Substitutions in a minibinder against translation initiation factor IF-3

A loop tyrosine, offering both an aromatic face and a hydroxyl group, marks the site on Bacillota translation initiation factor IF-3 where a 67-residue, two-helix minibinder is modelled. All structures and outcomes described here are computed predictions, not experimental measurements.

Target sequence: MFTRRFFCGGVIIKELLINEEIRAKDVRLIDAEGNQIGVVPISRALEMANEKKLDLVNISPNANPPVCKILDYGKYRYDSLKKEKESRKNKKL

Starting binder sequence: SEEDYEPTEFDLYMAERNRDLVRWVLDDARRNGGYLSPDTIRDLRRQLREYEDAIREMRRRLAEQNQ

Predicted complex (target, then binder):
């Protein structure tokens, strides 16, 4: 399983899967503008995300088909990783 | 399972973003005629509660680190 889980005080935290991490044949797709495209093959959803240079994000891993949205999720991960690296090197305060 | 993992501000930021995405989908389905099945809505609501609980706990632990 590629979903990261954090056990914090007895609560499980689940990371969302993106792009090629998604292992479904079909997805219910919401595009970048919030339009419901409907159920499409995963290959079509990935193509649409790539055309906009965005990510396909699986919002509902337990749904069938999973609900996916096109958005800039890579920016979220990048900004978070950059902040963590700076915290380690620069020390807080 | 990593039972003693202490959260970072990175963990909190990601959980808050992911919680907002789940909430957005639930609100969108309500506005747009319920395009999600009842089972999917139930699963998303459970997922939302899990994120909210995790965020509350992460904030508590991070606040303790800053005492």
């Amino acid at each position: 399983m590629f979903t990261r889980r954090f056990f914090c005080g007895g609560v499980i935290i689940k990371e969302l899967l993106i792009n090629e991490e998604i292992r479904a044949k079909d997805v219910r797709l919401i595009d970048a503008e919030g339009n419901q495209i409907g159920v499409v093959p995963i290959s079509r959803a990935l193509e649409m995300a790539n055309e906009k240079k965005l990510d396909l994000v699986n919002i509902s891993p337990n749904a069938n088909p999973p609900v996916c949205k096109i958005l800039d999720y890579g920016k979220y991960r990048y900004d978070s990783l950059k902040k963590e690296k700076e915290s380690r090197k620069n020390k807080k305060l | 399972s990593e039972e003693d993992y202490e959260p970072t501000e990175f963990d909190l930021y990601m959980a808050e973003r992911n919680r907002d995405l789940v909430r957005w989908v639930l609100d969108d389905a309500r506005r747009n005629g319920g395009y999600l099945s009842p089972d999917t809505i139930r699963d998303l609501r459970r997922q939302l509660r899990e994120y909210e609980d995790a965020i509350r706990e992460m904030r508590r632990r991070l606040a303790e680190q800053n005492q």

Each trial alters the parent sequence, meaning the best design so far, and is compared with it. Substituted residues always belong to the binder.

Trial 1. Leu36→Phe changes a loop residue that grazes target Arg28 and Val67. In helix 2, Arg61→Ile replaces a marginal contact with target Cys8 and Gly9, and Asn66→Met lies off the interface. The variant is predicted to lose affinity. Phe36 rests on target Val67 and Ile61 only brushes Cys8, contacts that do not explain the loss.

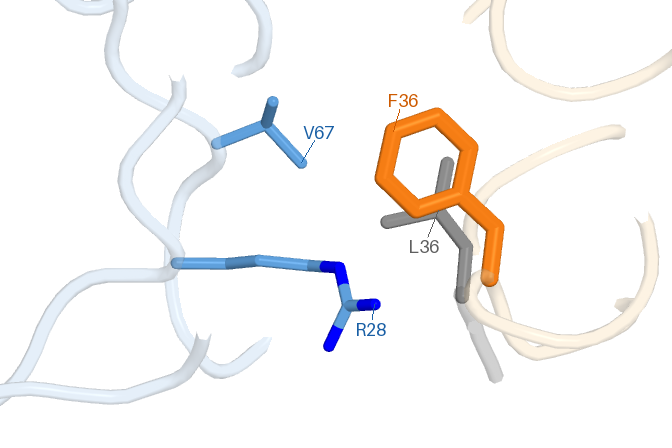
Leu36→Phe beside target Arg28 and Val67, with the old side chain gray, the new one orange and target residues blue. These views use one predicted model apiece and draw its polar contacts as dashes; the text follows the consensus of the predictions, so the two can differ.

Trial 2. Phe10→Gln and Trp24→Phe alter helix 1, where Phe10 lies against target Ser80 and Trp24 against Ile30, Gly34 and Lys69. In the modelled complex, the pair is an affinity-enhancing change and is carried forward. Both positions keep their partners, while binder Asp28 gains target Ile30 and binder Tyr35 leaves target Gln36. Glutamine may better suit the polar serine, or the smaller ring may fit more easily; neither effect is isolated.

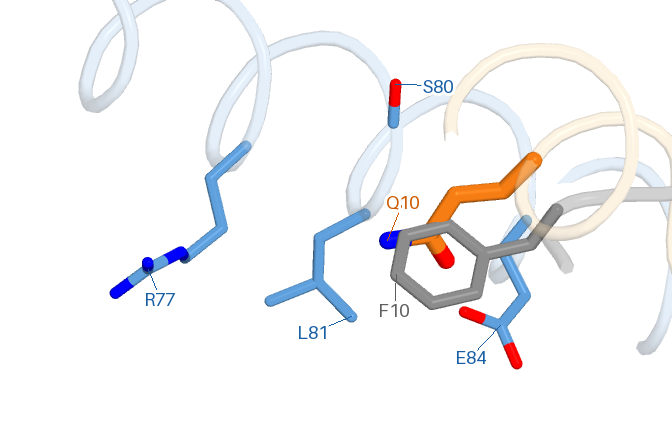
Phe10→Gln with target Arg77, Ser80, Leu81 and Glu84.

Trial 3. Asp4→Ser and Tyr5→Glu change loop residues that skim target Cys8 and Phe6, respectively, and Phe24→Lys replaces the ring on target Ile30, Gly34 and Lys69. Predicted affinity stands far below that of the parent sequence. Lys24 finds no lasting partner and the binder shifts. A likely cause is the exchange of a nonpolar ring for a positive charge near target Lys69, although the loop substitutions may contribute.

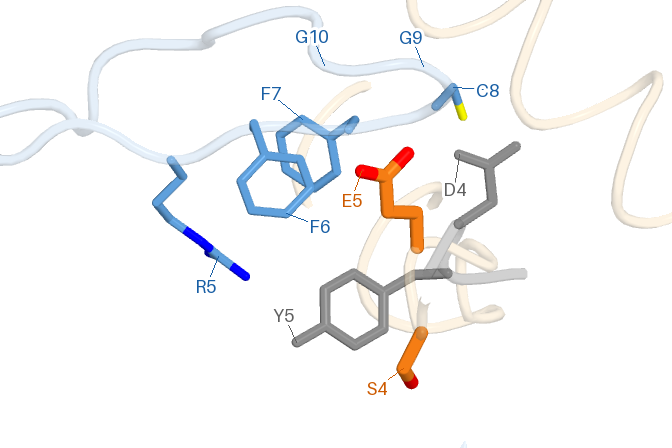
Tyr5→Glu and Asp4→Ser beside target residues Arg5 to Gly10.

Trial 4. Leu21→Ala shortens a helix 1 side chain seated on target Ile59 and Leu71, and Asn32→Asp adds charge to a loop contact with target Gln36. The computed effect on binding is strongly negative. The binder can no longer be placed reliably, so its new contacts are unknown. Loss of hydrophobic bulk at position 21 is a plausible reason.

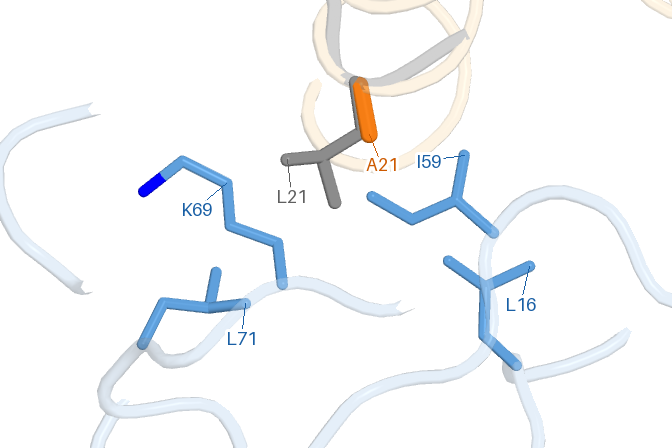
Leu21→Ala, laid onto the parent's pose, with target Leu16, Ile59, Lys69 and Leu71.

Trial 5. Tyr13→Phe and Arg17→Leu change helix 1 residues that both lean on target Tyr76. The binder is now expected to bind the target more readily, and both substitutions are kept. Phe13 stays on Tyr76, Leu17 meets target Tyr73, and binder Gln10 gains a hydrogen bond to the Tyr76 backbone. Less polar side chains probably suit this aromatic surface, though the gain belongs to the pair.

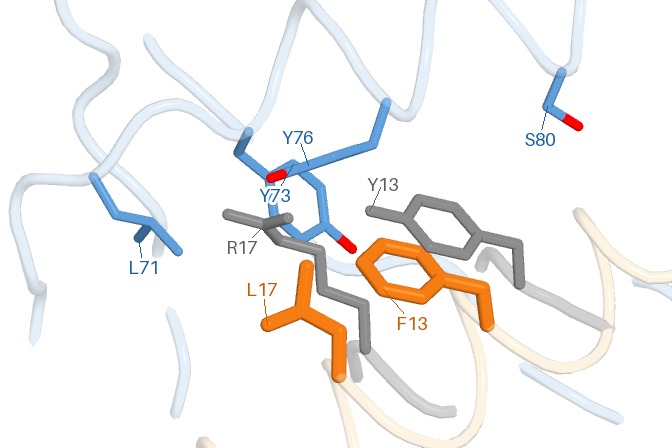
Arg17→Leu and Tyr13→Phe with target Leu71, Tyr73, Tyr76 and Ser80.

Trial 6. Val25→Thr alters a helix 1 contact with target Ile59 and Val67. In helix 2, Asp43→Arg replaces a hydrogen-bond partner of target Asn62, and Gln47→Thr a light contact with target Leu16, Ile59 and Pro61. Together they hurt predicted binding. In a shifted pose, Thr25 meets target Ile59 and Lys69, Thr47 hydrogen-bonds to Ser60, and Arg43 lies on Ala63, close to target Arg28. Repulsion between the arginines and a hydroxyl on a nonpolar patch could each be costly.

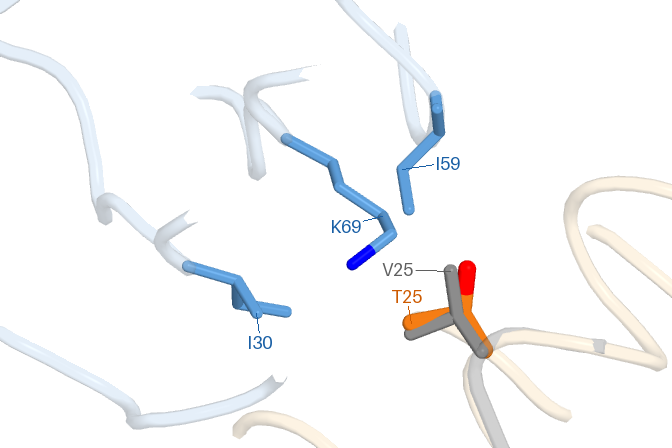
Val25→Thr with target Ile30, Ile59 and Lys69, the parent laid onto the new pose.

Trial 7. Asp4→Gly changes a loop residue now without a stable contact, and Thr40→Val a helix 2 residue resting on target Ala63. The variant is predicted to lose much affinity. Val40 lies instead on target Arg28 and Val67, and the displaced helix 1 loses contacts with target Tyr73 and Tyr76. Valine, lacking threonine's hydroxyl, may favor a different seat, but its role is not isolated.

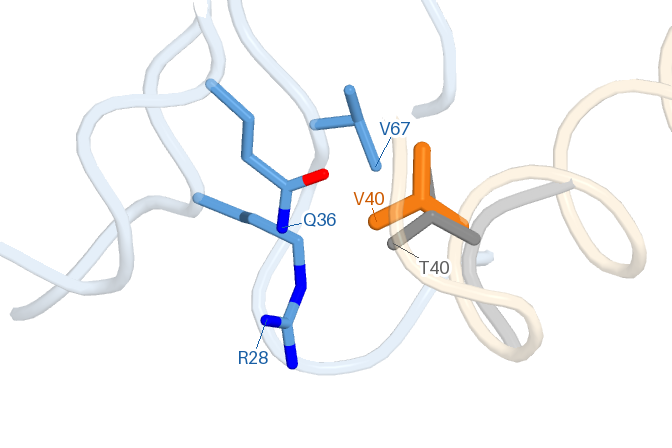
Thr40→Val with target Arg28, Gln36 and Val67, the parent laid onto the new pose.

Trial 8. Tyr35→Trp enlarges a loop residue lying on target Arg28 and Val67, and Thr40→Val again alters the contact with target Ala63. In the modelled complex, this is an affinity-reducing change. Trp35 covers target Arg28 and Gln36, Val40 stays on Ala63, and binder Asp28 loses target Ile30. Both Val40 variants fare poorly, suggesting a preference for threonine, though relocation of the valine cannot explain both.

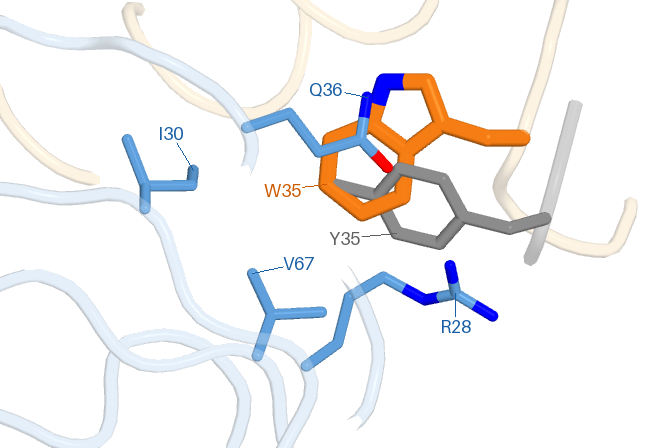
Tyr35→Trp with target Arg28, Ile30, Gln36 and Val67.

Trial 9. Ala15→Leu enlarges a helix 1 residue with no regular partner, and Arg61→Gln replaces the faint contact with target Cys8 and Gly9. Predicted affinity stands about level with that of the parent sequence, which is retained. Leu15 reaches target Ile13, binder Glu2 meets target Phe7, and Gln61 remains marginal. The added contacts apparently bring little net benefit.

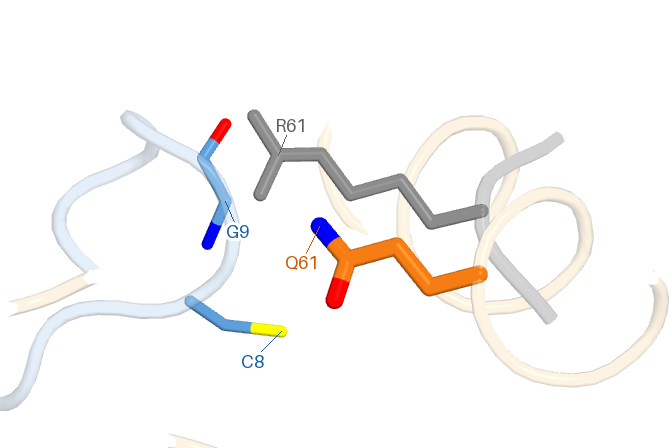
Arg61→Gln beside target Cys8 and Gly9.

Trial 10. Asp4→Gly in the loop and Leu48→His in helix 2 change residues lacking persistent target contacts, while Arg61→Gln revisits the position near target Cys8 and Gly9. The computed effect on binding is positive, and all three enter the parent sequence. Gln61 hydrogen-bonds to the Cys8 backbone, and binder Tyr5 pairs its backbone with those of target Phe6 and Cys8. Gly4 only grazes the target, and His48 stays off the interface. Glycine's flexibility may let the loop align with the target strand. Neither Gly4 nor Gln61 brought a gain in earlier combinations, however, so His48 or the grouping may matter.

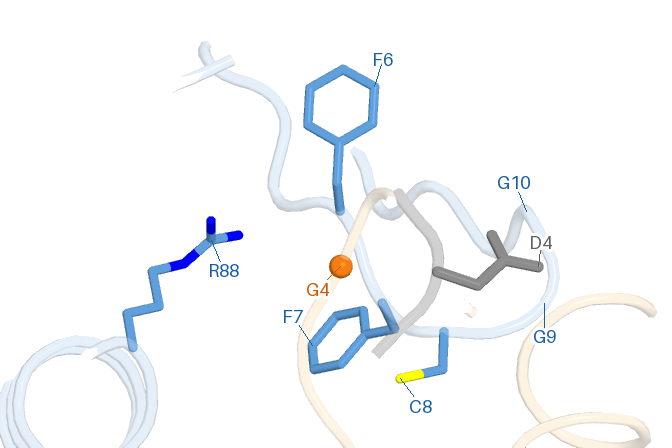
Asp4→Gly with target Phe6, Phe7, Cys8 and Arg88.

Trial 11. Phe13→Lys replaces the helix 1 ring on target Tyr76, and Leu44→Tyr enlarges a helix 2 contact with target Ser60. The binder is now expected to bind far less readily. Both positions keep their partners and Tyr44 adds a hydrogen bond to Ser60, but the pose moves and binder Tyr5 loses its backbone pairing. Crowding at position 44 or charge against the aromatic surface may be responsible.

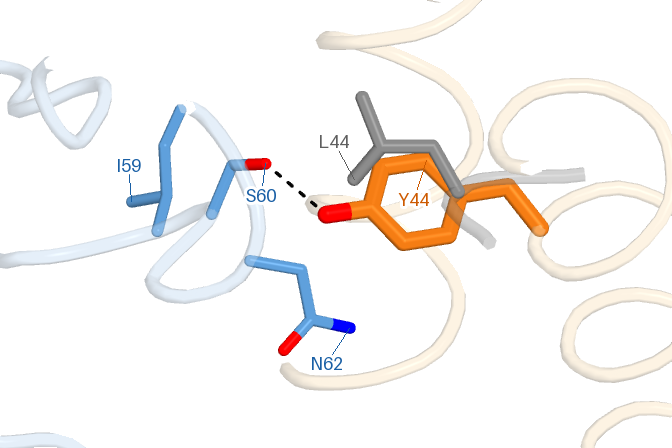
Leu44→Tyr with target Ile59, Ser60 and Asn62.

Trial 12. Tyr5→Phe removes the hydroxyl from the backbone-paired loop residue, which also lies against target Phe7, Glu84 and Arg88. Gln47→Asn shortens a helix 2 residue skimming target Leu16 and Ile59. The pair hurts predicted binding. The binder docks differently, with Phe5 on target Phe6 and Asn47 just reaching Ile59 and Ser60. The hydroxyl may help seat the ring beside the charged target residues.

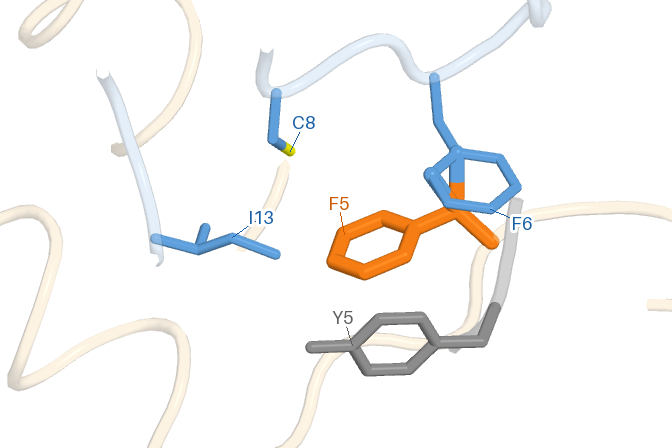
Tyr5→Phe with target Phe6, Cys8 and Ile13, the parent laid onto the new pose.

Trial 13. Leu21→Met and Val25→Ile alter helix 1, where Leu21 sits on target Ile59, Leu71 and Tyr73, and Val25 on Ile59 and Val67. The variant loses a great deal of predicted affinity. The binder slides, bringing Met21 off Ile59 and onto target Leu16 and Tyr76, and Ile25 from Val67 to target Lys69; the loop pairing is lost. Since both substitutions are hydrophobic, shape appears to matter here too.

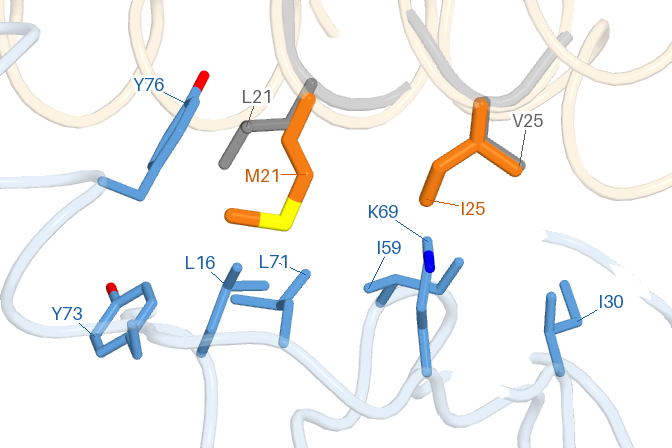
Leu21→Met and Val25→Ile with target Ile59, Lys69, Leu71, Tyr73 and Tyr76, the parent laid onto the new pose.

Trial 14. Val22→Ala trims a helix 1 residue that brushes target Ile59, and Gln61→Phe replaces the amide hydrogen-bonded to the target Cys8 backbone. In the modelled complex, this is a strongly affinity-reducing change. Neither new residue holds a target contact, the pose shifts and the loop unpairs. The lost hydrogen bond may matter, as may reduced packing within the binder around position 22.

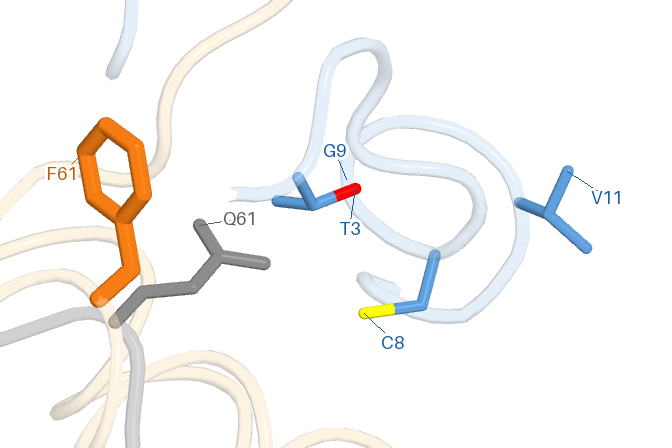
Gln61→Phe with target Thr3, Cys8, Gly9 and Val11.

Trial 15. Gln47→Leu and Tyr51→Arg alter helix 2, where Gln47 grazes target Leu16 and Ile59, and Tyr51 rests on target Ile13 and hydrogen-bonds to the Lys14 backbone. Predicted affinity stands far below that of the parent sequence. In a different pose, Leu47 has no stable partner, while Arg51 keeps the tyrosine's contacts and adds target Glu15. These local changes do not explain so large a loss.

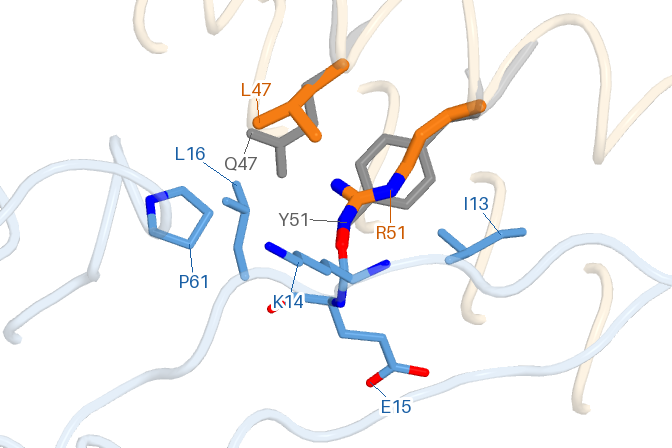
Tyr51→Arg and Gln47→Leu with target Ile13, Lys14, Glu15 and Leu16, the parent laid onto the new pose.

Trial 16. Pro7→Lys changes a loop residue on target Phe7, and Asp28→Ala truncates a helix 1 residue that touches target Ile30 and hydrogen-bonds to Gln36. The computed effect on binding is strongly negative. Lys7 scarcely reaches Phe7, Ala28 bonds to Gln36 through its own backbone, and the loop unpairs as the binder shifts. Loss of proline's rigidity or of the aspartate's contacts could be the cause.

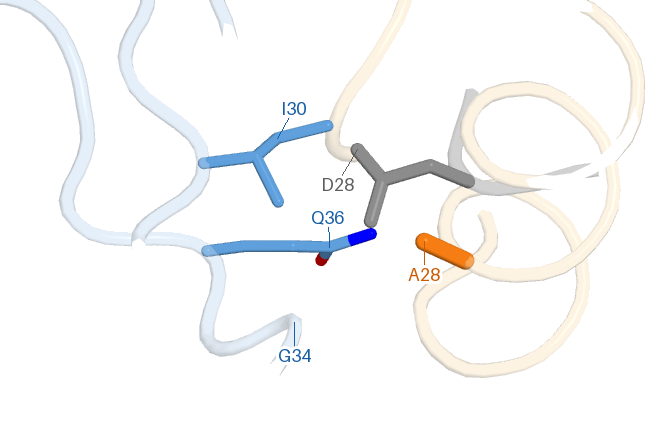
Asp28→Ala with target Ile30, Gly34 and Gln36.

The best design comes from trial 10 and carries Asp4→Gly, Phe10→Gln, Tyr13→Phe, Arg17→Leu, Trp24→Phe, Leu48→His and Arg61→Gln. It is predicted to bind far better than the starting design, with a confidently modelled interface.

Final binder sequence: SEEGYEPTEQDLFMAELNRDLVRFVLDDARRNGGYLSPDTIRDLRRQHREYEDAIREMRRQLAEQNQ

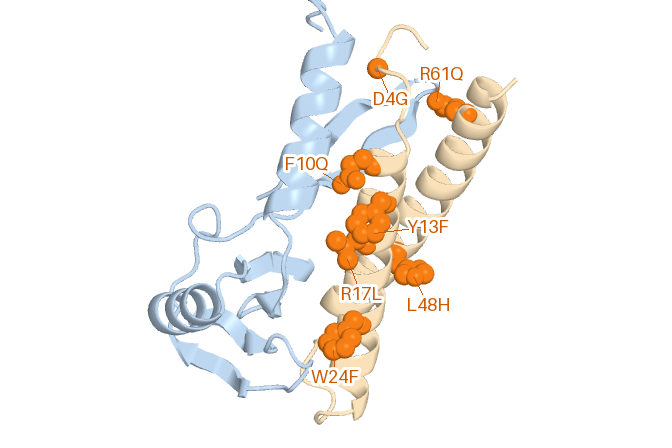
The final complex, with the target pale blue, the binder pale orange and side chains that differ from the start as orange spheres.

The predictions favor a hydrophobic face on binder helix 1: Phe13, Met14 and Leu17 over target Tyr73 and Tyr76, Leu21 and Val25 around target Ile59, and Phe24 on target Ile30 and Lys69. Polar binder residues flank it, with Gln10 at target Ser80, Asp11 in a salt bridge with target Arg5, and Asp28 hydrogen-bonded to target Gln36. At the target's Phe6 to Cys8 strand, they favor a backbone-paired binder loop containing Gly4, Tyr5 and Pro7, accompanied by the amide of Gln61. Helix 2 fares best retaining Thr40, Leu44, Gln47 and Tyr51.

Because substitutions come in groups, these preferences are inferences. The predictions disfavor positive charge at binder positions 13, 24 and 43, changes of size or polarity at 21 and 25, and hydrophobic replacements at 40 and 61. They also disfavor new contacts that come at the price of moving the binder from its pose.